# Reading a nanobody interface, mutation by mutation

Our target is a DUF3572 family protein from Alphaproteobacteria: MPLRSKPDSPNPQVLALAALGWVLESQDRADRYLELTGMDPDTLRAGLGDPAVLVSAIEFLTNHEPDLIRAAEALAVTPEELVAAKDALTP

Our starting binder is a nanobody: QVQLVETGGGLVQPGGSLKLSCAASGSISSFDRMGWYRQAPGKQRELVATMILDVAIISEDSVKGRFTISRDNAKNTVYLQMNSLKPEDTAVYYCNALLFGGTIQYYWGQGTQVTVSS

Modelled complex:
């Protein structure tokens, strides 16, 4: 039976992965993100299931409000929903 | 050498459906991120749907019960099922993929035109 792909509130991990995808969409943003977090792309791949990595992507956005707004628009959520996902992944 | 090739675009009436395909070739077994973007004339390219690992993530605006992303790993192919199409969905649709290695490798398809008009 096919899963219906509809928007209930996405779980925090899924939304944070989407936010990371948006960060990586631009080479300039991706380069800044990797520099600020100290990760290389292989480390990033290994950490896609790690809440700390996912939180770091949203933190990157919250440190620059125009990017946070644009990412939220692209993902059809509010900036507050992105912050809530970060909080949910932070113990 | 990796190439992304989109197919499935075309002219369709409002309310119609299209299924876009993006086939990846070359010696890559899977991408870390795949996504569908679209760009209407005079507008910026915008995200439609994305898939990271095997987790599908669909923008609530672009979906609203209408669009579904999926993939077939055996064929290195990602799909975008578009139902209940509207004139505002008219755009060139691009497949995008990222591969994480020593650097992040970015791949874009050439795009396929989707036109929704009566």
């Amino acid at each position: 039976m096919p899963l219906r792909s509809k928007p209930d509130s996405p779980n925090p991990q899924v939304l944070a992965l989407a936010a990371l995808g948006w960060v990586l969409e631009s080479q300039d943003r991706a380069d800044r993100y990797l520099e600020l977090t100290g990760m290389d792309p292989d480390t990033l791949r290994a950490g896609l299931g790690d809440p700390a990595v996912l939180v770091s992507a949203i933190e990157f956005l919250t440190n620059h409000e125009p990017d946070l707004i644009r990412a939220a628009e692209a993902l059809a959520v509010t900036p507050e929903e992105l912050v809530a996902a970060k909080d949910a992944l932070t113990p | 050498q990796v190439q992304l090739v989109e197919t499935g675009g075309g002219l369709v009436q409002p309310g119609g459906s299209l299924k876009l395909s993006c086939a990846a070739s070359g010696s890559i077994s899977s991408f870390d991120r795949m996504g569908w973007y679209r760009q209407a004339p005079g507008k910026q390219r915008e995200l439609v749907a994305t898939m990271i690992l095997d987790v599908a993530i669909i923008s609530e605006d672009s979906v609203k019960g209408r669009f579904t992303i999926s993939r077939d790993n055996a064929k290195n192919t990602v799909y975008l099922q578009m139902n209940s199409l509207k004139p505002e969905d008219t755009a060139v649709y691009y497949c995008n993929a990222l591969l994480f290695g020593g650097t992040i490798q970015y791949y874009w398809g050439q795009g396929t035109q989707v036109t929704v008009s009566s």

Let's look at the site, numbering each chain sequentially rather than by an antibody scheme. It is mostly helical. The nanobody's CDR2 loop meets target L17, A18 and L48. CDR3 covers a largely nonpolar patch formed by target L24, L34, P41 and L44, while CDR1 reaches target R45.

Every structure and binding effect here comes from modeling, and none has been checked by experiment. We compare each variant with the best design so far, which we call the template. Mutations are always in the binder.

## 1. S59W/L98F

We begin with S59W/L98F, which is predicted to be harmful. In the template, CDR2's S59 grazes target A74, L75 and A76, and CDR3's L98 rests against target L24. The variant has no reliable pose. Either aromatic ring might crowd the interface, but we cannot say which, and we keep neither.

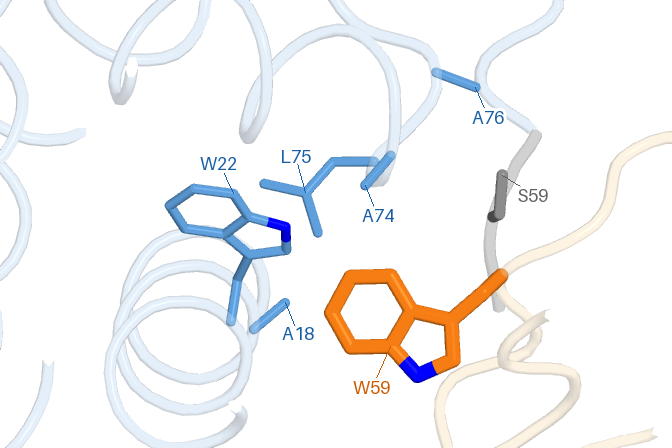
S59W near target A74, L75 and A76, with the old side chain in gray, the new one in orange and target residues in blue. In every panel, a dashed line is a polar contact in that particular model; a bond that most other predictions lack is treated as absent in the text.

## 2. D32L/Y106E

D32L/Y106E is expected to reduce affinity sharply. Binder D32, in CDR1, forms a salt bridge with target R45. Binder Y106, in CDR3, hydrogen-bonds to the backbone of target L24 and leans on Q27. Leucine cannot pair with a charge, and glutamate lacks tyrosine's ring and hydroxyl. Either loss could explain why the model finds no convincing placement.

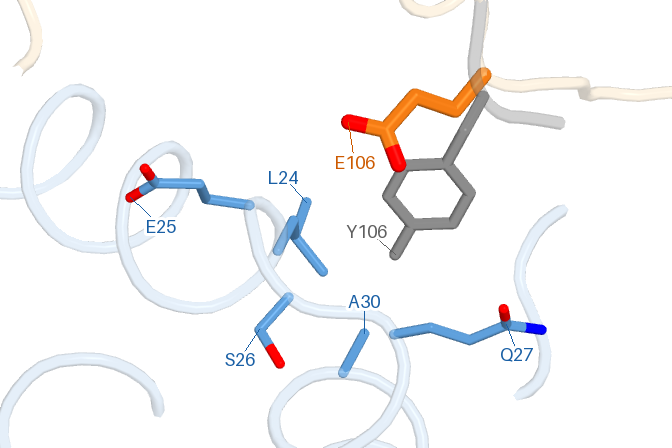
Y106E, laid onto the template's pose, beside target L24, E25 and Q27.

## 3. I104Y

For I104Y alone, the predicted effect is strongly negative. The template's I104, in CDR3, nestles against target L34 and P41, and with tyrosine the pose becomes uncertain. This nonpolar spot seems to suit a compact, branched side chain better than a long ring with a polar tip.

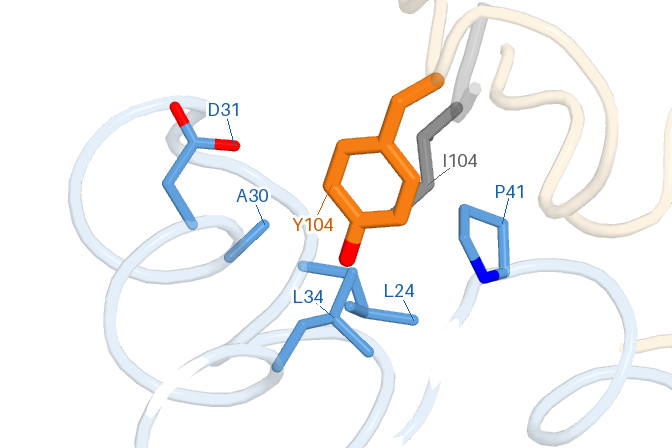
I104Y among target A30, L34 and P41.

## 4. I58V/F100L/G101S

I58V/F100L/G101S comes out far ahead in the prediction. Binder F100, in CDR3, touches target L24, P41, L44, R45 and L48 and makes a backbone hydrogen bond to R45. Leucine keeps only the packing with P41, L44 and R45. Next door, G101's backbone bond to target D42 gives way to light contact from serine. CDR2 position 58 has no steady contact before or after.

The pose shifts, so that binder G102 now bonds to target D42 through its backbone and I104 reaches target A30. Perhaps the loop seats better this way, though no single mutation can claim the credit. All three enter the template.

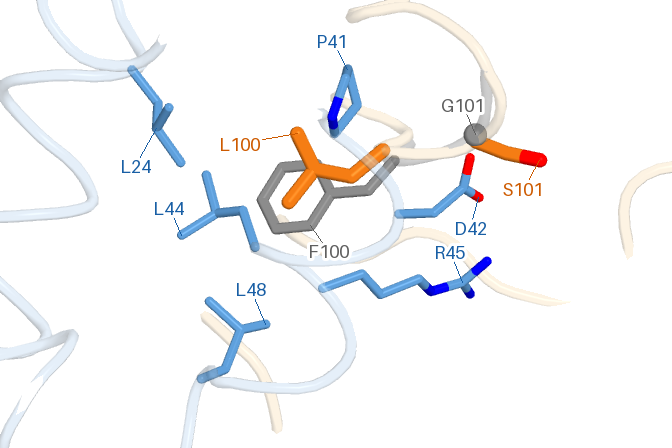
F100L and G101S near target P41, D42, L44 and R45.

## 5. D32N/I57T/L100M

D32N/I57T/L100M is expected to reduce affinity. Binder N32 stays against target R45 but loses the salt bridge. In CDR2, T57 keeps isoleucine's contact with target A18 and adds L75. M100 regains target L24, L48 and the backbone bond to R45, while binder I104 loses target A30.

Notice that a wider reach at position 100 does not guarantee a better design. The missing charge may matter, but it is only one of three changes. The template stands.

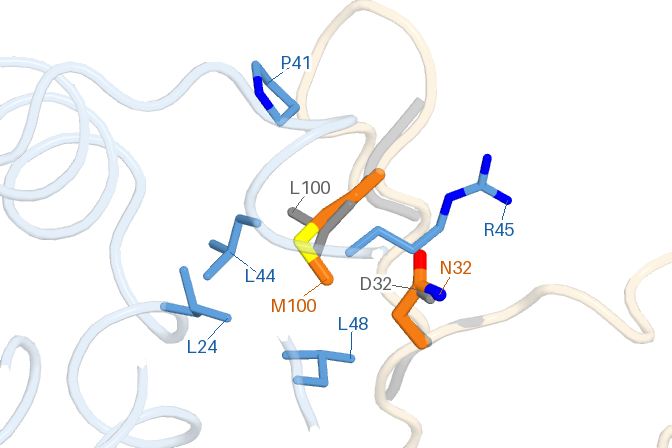
L100M and D32N around target L24, P41, R45 and L48.

## 6. I52H/L100W

The pair I52H/L100W is predicted to be very harmful. The template's I52, in CDR2, lies over target L17 and G21, and its L100 sits against target P41, L44 and R45. We get no trustworthy pose for the variant. Histidine may be too polar for the first surface, or tryptophan too large for the second.

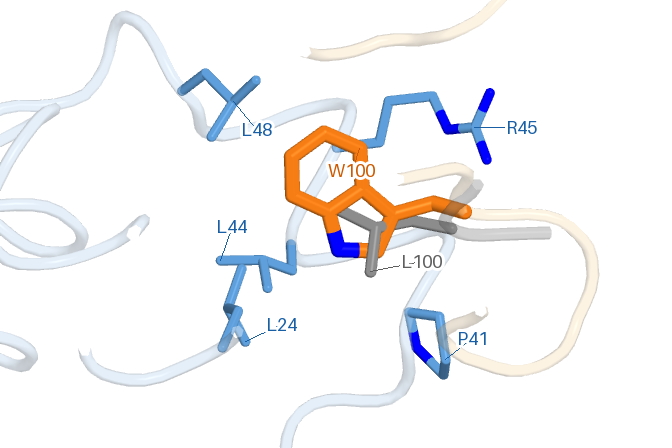
L100W beside target P41, L44 and R45.

## 7. D32W/I104F

With D32W/I104F, the design falls far behind in the prediction. Tryptophan replaces the acid paired with target R45, and phenylalanine replaces the isoleucine touching target A30, L34 and P41. Again the placement is unresolved. Phenylalanine has no hydroxyl, which hints that ring bulk is the trouble at binder position 104, although D32W could also be responsible.

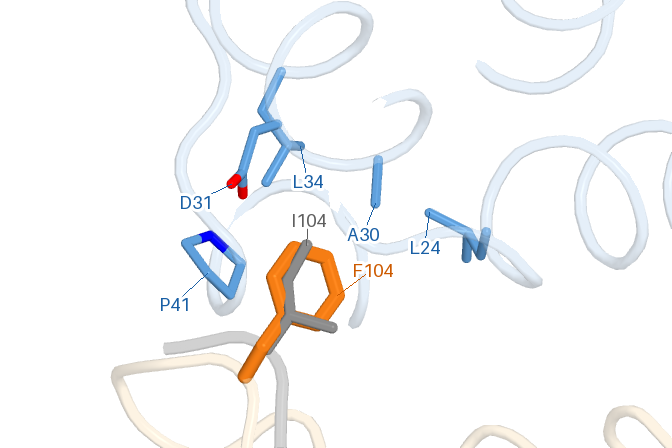
I104F among target A30, L34 and P41.

## 8. D32E/L98I

D32E/L98I is expected to enhance affinity. The longer binder E32 lies along target R45 and reaches L48, though the salt bridge disappears. Binder I98 touches target L24, just as leucine does. The pose shifts, and binder L100 gains both contact with target L24 and a backbone bond to R45.

So that salt bridge is dispensable here, and closer nonpolar packing may be the benefit. We carry both mutations forward.

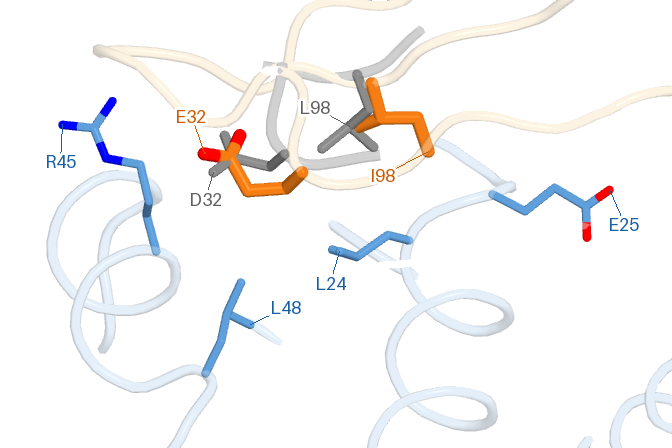
D32E and L98I near target L24, R45 and L48.

## 9. I52L/L100Y

Next is I52L/L100Y, whose predicted effect is strongly negative. In the template, I52 contacts target L17, and L100 fits among target L24, P41, L44 and R45. The variant yields no dependable pose. Tyrosine's hydroxyl may suit that patch poorly, or the altered branching at position 52 may matter. We cannot simply blame the ring, since the starting design accommodates F100.

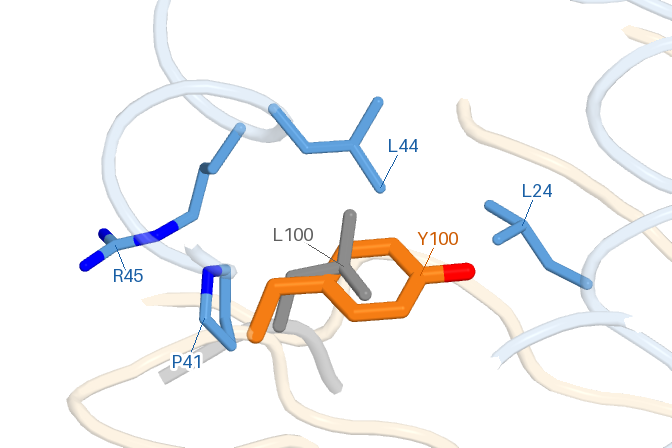
L100Y among target L24, P41, L44 and R45.

## 10. I52P/S59G/Y106F

I52P/S59G/Y106F is expected to reduce affinity greatly. The old side chains contact target L17, A74 (faintly), and L24 and Q27, respectively, and the model cannot place the new ones with confidence. Proline and glycine could disturb the CDR2 backbone, while phenylalanine lacks the hydroxyl that tyrosine can offer the target's backbone. Any of these might contribute.

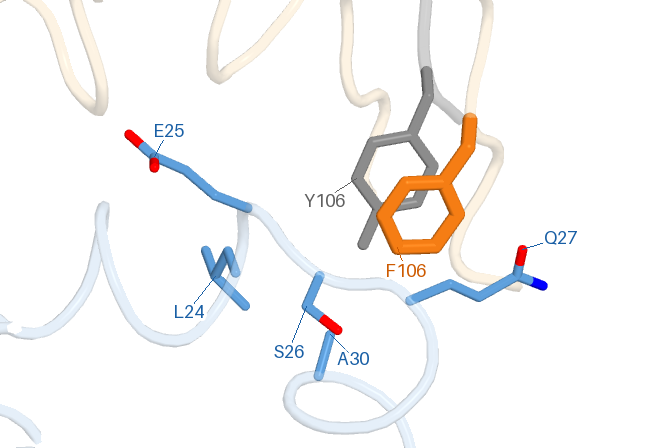
Y106F beside target L24, E25 and Q27.

## 11. S59D

S59D is predicted to be helpful. Serine only brushes target A74, and aspartate has no steady target contact at all. Elsewhere, binder I52 regains target G21. The contacts offer no clear explanation, so the effect may be indirect. D59 joins the template.

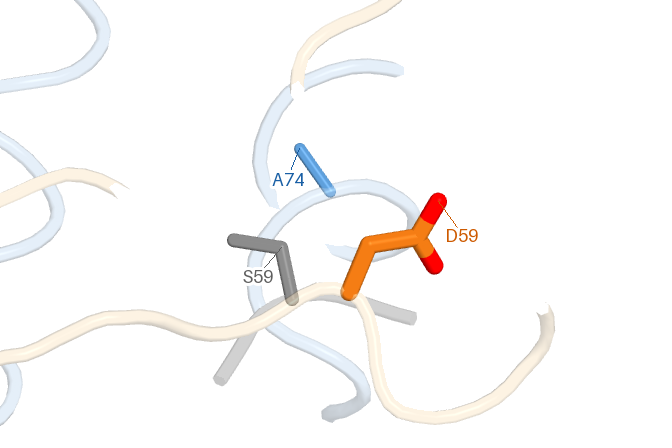
S59D near target A74.

## 12. E32Q/D54N

E32Q/D54N comes out behind in the prediction. Binder Q32 retains glutamate's contacts with target R45 and L48, and CDR2 position 54 makes no steady contact in either form. Framework Y37 even gains packing against target E25.

These contacts do not account for the decline. Both mutations remove a negative charge, so weaker attraction to target R45 is one possibility. We keep both acids.

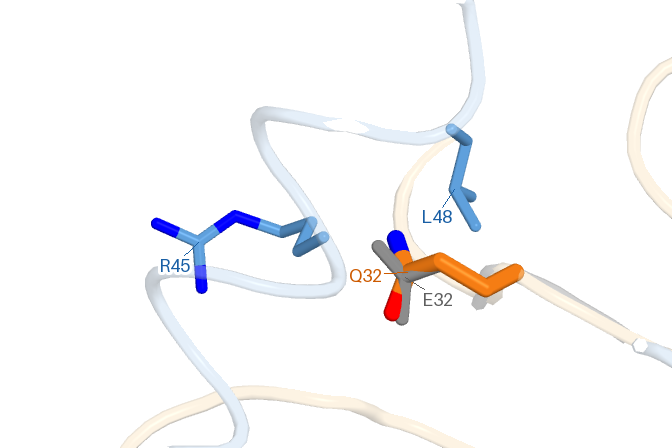
E32Q beside target R45 and L48.

## 13. I104Y

On the current template, I104Y is predicted to be very harmful. Isoleucine's fit against target A30, L34 and P41 gives way to an uncertain pose. We have now seen this mutation alone in two backgrounds, which strengthens the case for a compact side chain here.

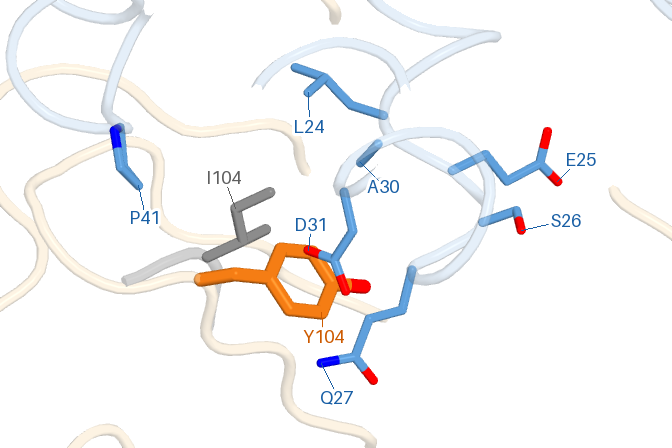
I104Y, laid onto the template's pose, near target L24, A30 and P41.

## 14. E32D/I104Y/Y106N

For E32D/I104Y/Y106N, we expect a large reduction in affinity. This time we have a pose to inspect, and it has shifted. Binder Y104 leaves target L34 and P41 and takes over Y106's role, bonding to the backbone of target L24 and touching Q27. Binder N106 bonds to the backbone of target E25, and D32 restores the R45 salt bridge but gives up L48.

Binder R33, I52 and L53 also lose packing with target E25, G21 and L17, respectively. The new polar contacts apparently cannot make up for the lost packing.

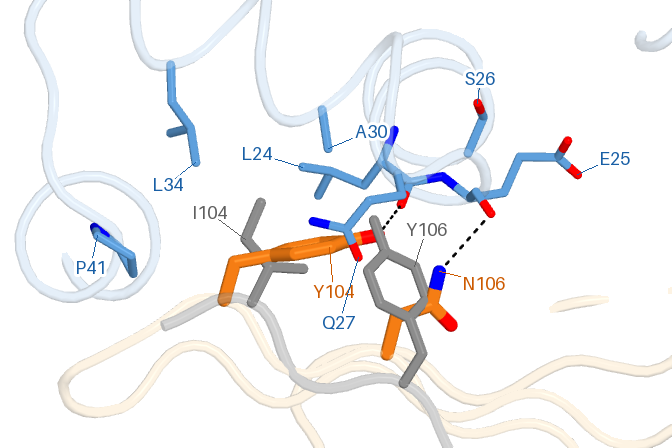
I104Y and Y106N near target L24, E25, Q27 and A30.

## 15. I104Y/Y106N

With E32 retained, I104Y/Y106N lands far behind the template in the prediction. Binder Y104 again abandons target L34 and P41, now bonding to the backbones of L24 and E25. N106 has no steady contact. As the pose shifts, binder S30, L53 and I57 find new contacts, but E32 loses target L48, L53 loses L17, and V55 loses V14. The two CDR3 mutations are therefore sufficient for a large predicted loss.

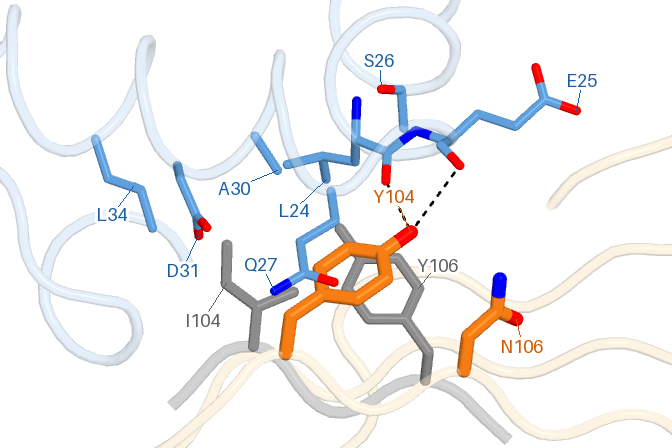
I104Y and Y106N around target L24, E25, S26 and Q27.

## 16. L53G/I104Y/Y106N

L53G/I104Y/Y106N has a strongly negative predicted effect. Glycine removes a CDR2 side chain that touches target L17 and L48. In the shifted pose, binder Y104 again trades target L34 and P41 for L24 and Q27, and N106 bonds to the backbone of target E25. Binder R33 and I52 lose their contacts with target G21, and I57 loses L75. The CDR3 pair already fares badly, so the cost of L53G itself remains unclear.

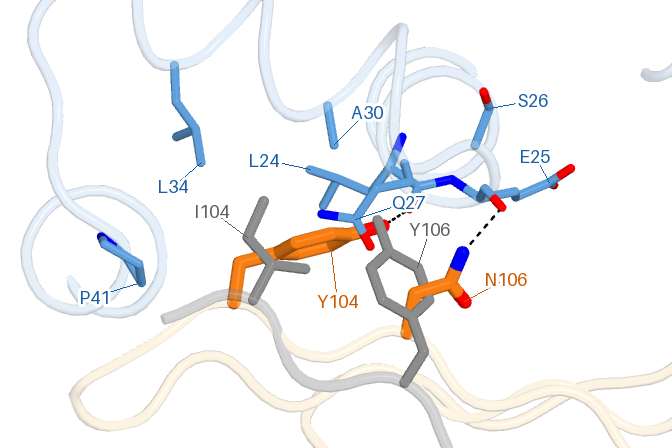
I104Y and Y106N beside target L24, E25, Q27 and A30.

## What the target wants

The best design is variant 11, carrying D32E/I58V/S59D/L98I/F100L/G101S. It comes out far ahead of the start in the prediction, with a confidently modeled interface.

Here is its sequence: QVQLVETGGGLVQPGGSLKLSCAASGSISSFERMGWYRQAPGKQRELVATMILDVAIVDEDSVKGRFTISRDNAKNTVYLQMNSLKPEDTAVYYCNAILLSGTIQYYWGQGTQVTVSS

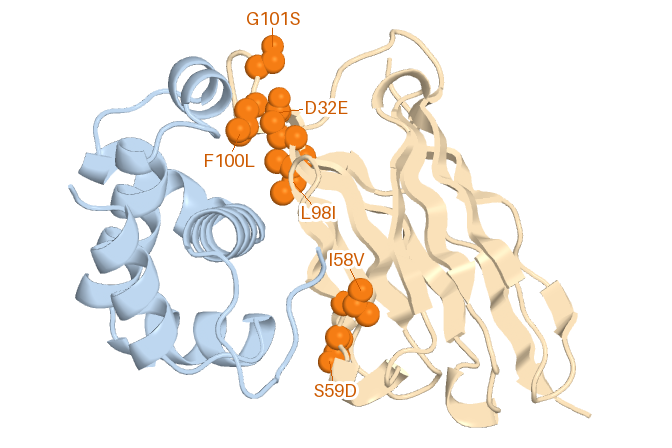
The final complex, with the target in pale blue, the binder in pale orange and side chains that differ from the start as orange spheres.

The predictions favor aliphatic side chains at the center of CDR3. Binder I98 meets target L24, L100 fits among target L24, P41, L44 and R45, and I104 covers target A30, L34 and P41. Nonpolar CDR2 residues I52, L53, V55 and I57 extend this surface along the target's V14 to G21 helix and out to L48 and L75.

Around that core, the favored design has polar partners. Binder R33 and Y37 engage target E25, Y106 bonds to the backbone of target L24, and the backbones of L100 and G102 bond to target R45 and D42. The predictions also lean toward glutamate at binder position 32, beside target R45, and favor aspartate over serine at 59 for reasons the contacts leave open.

The clearest thing to avoid is tyrosine at 104. The predictions also argue against tryptophan or tyrosine at 100, removing the acid at 32, and replacing I52 or Y106, although those changes only ever appear alongside others.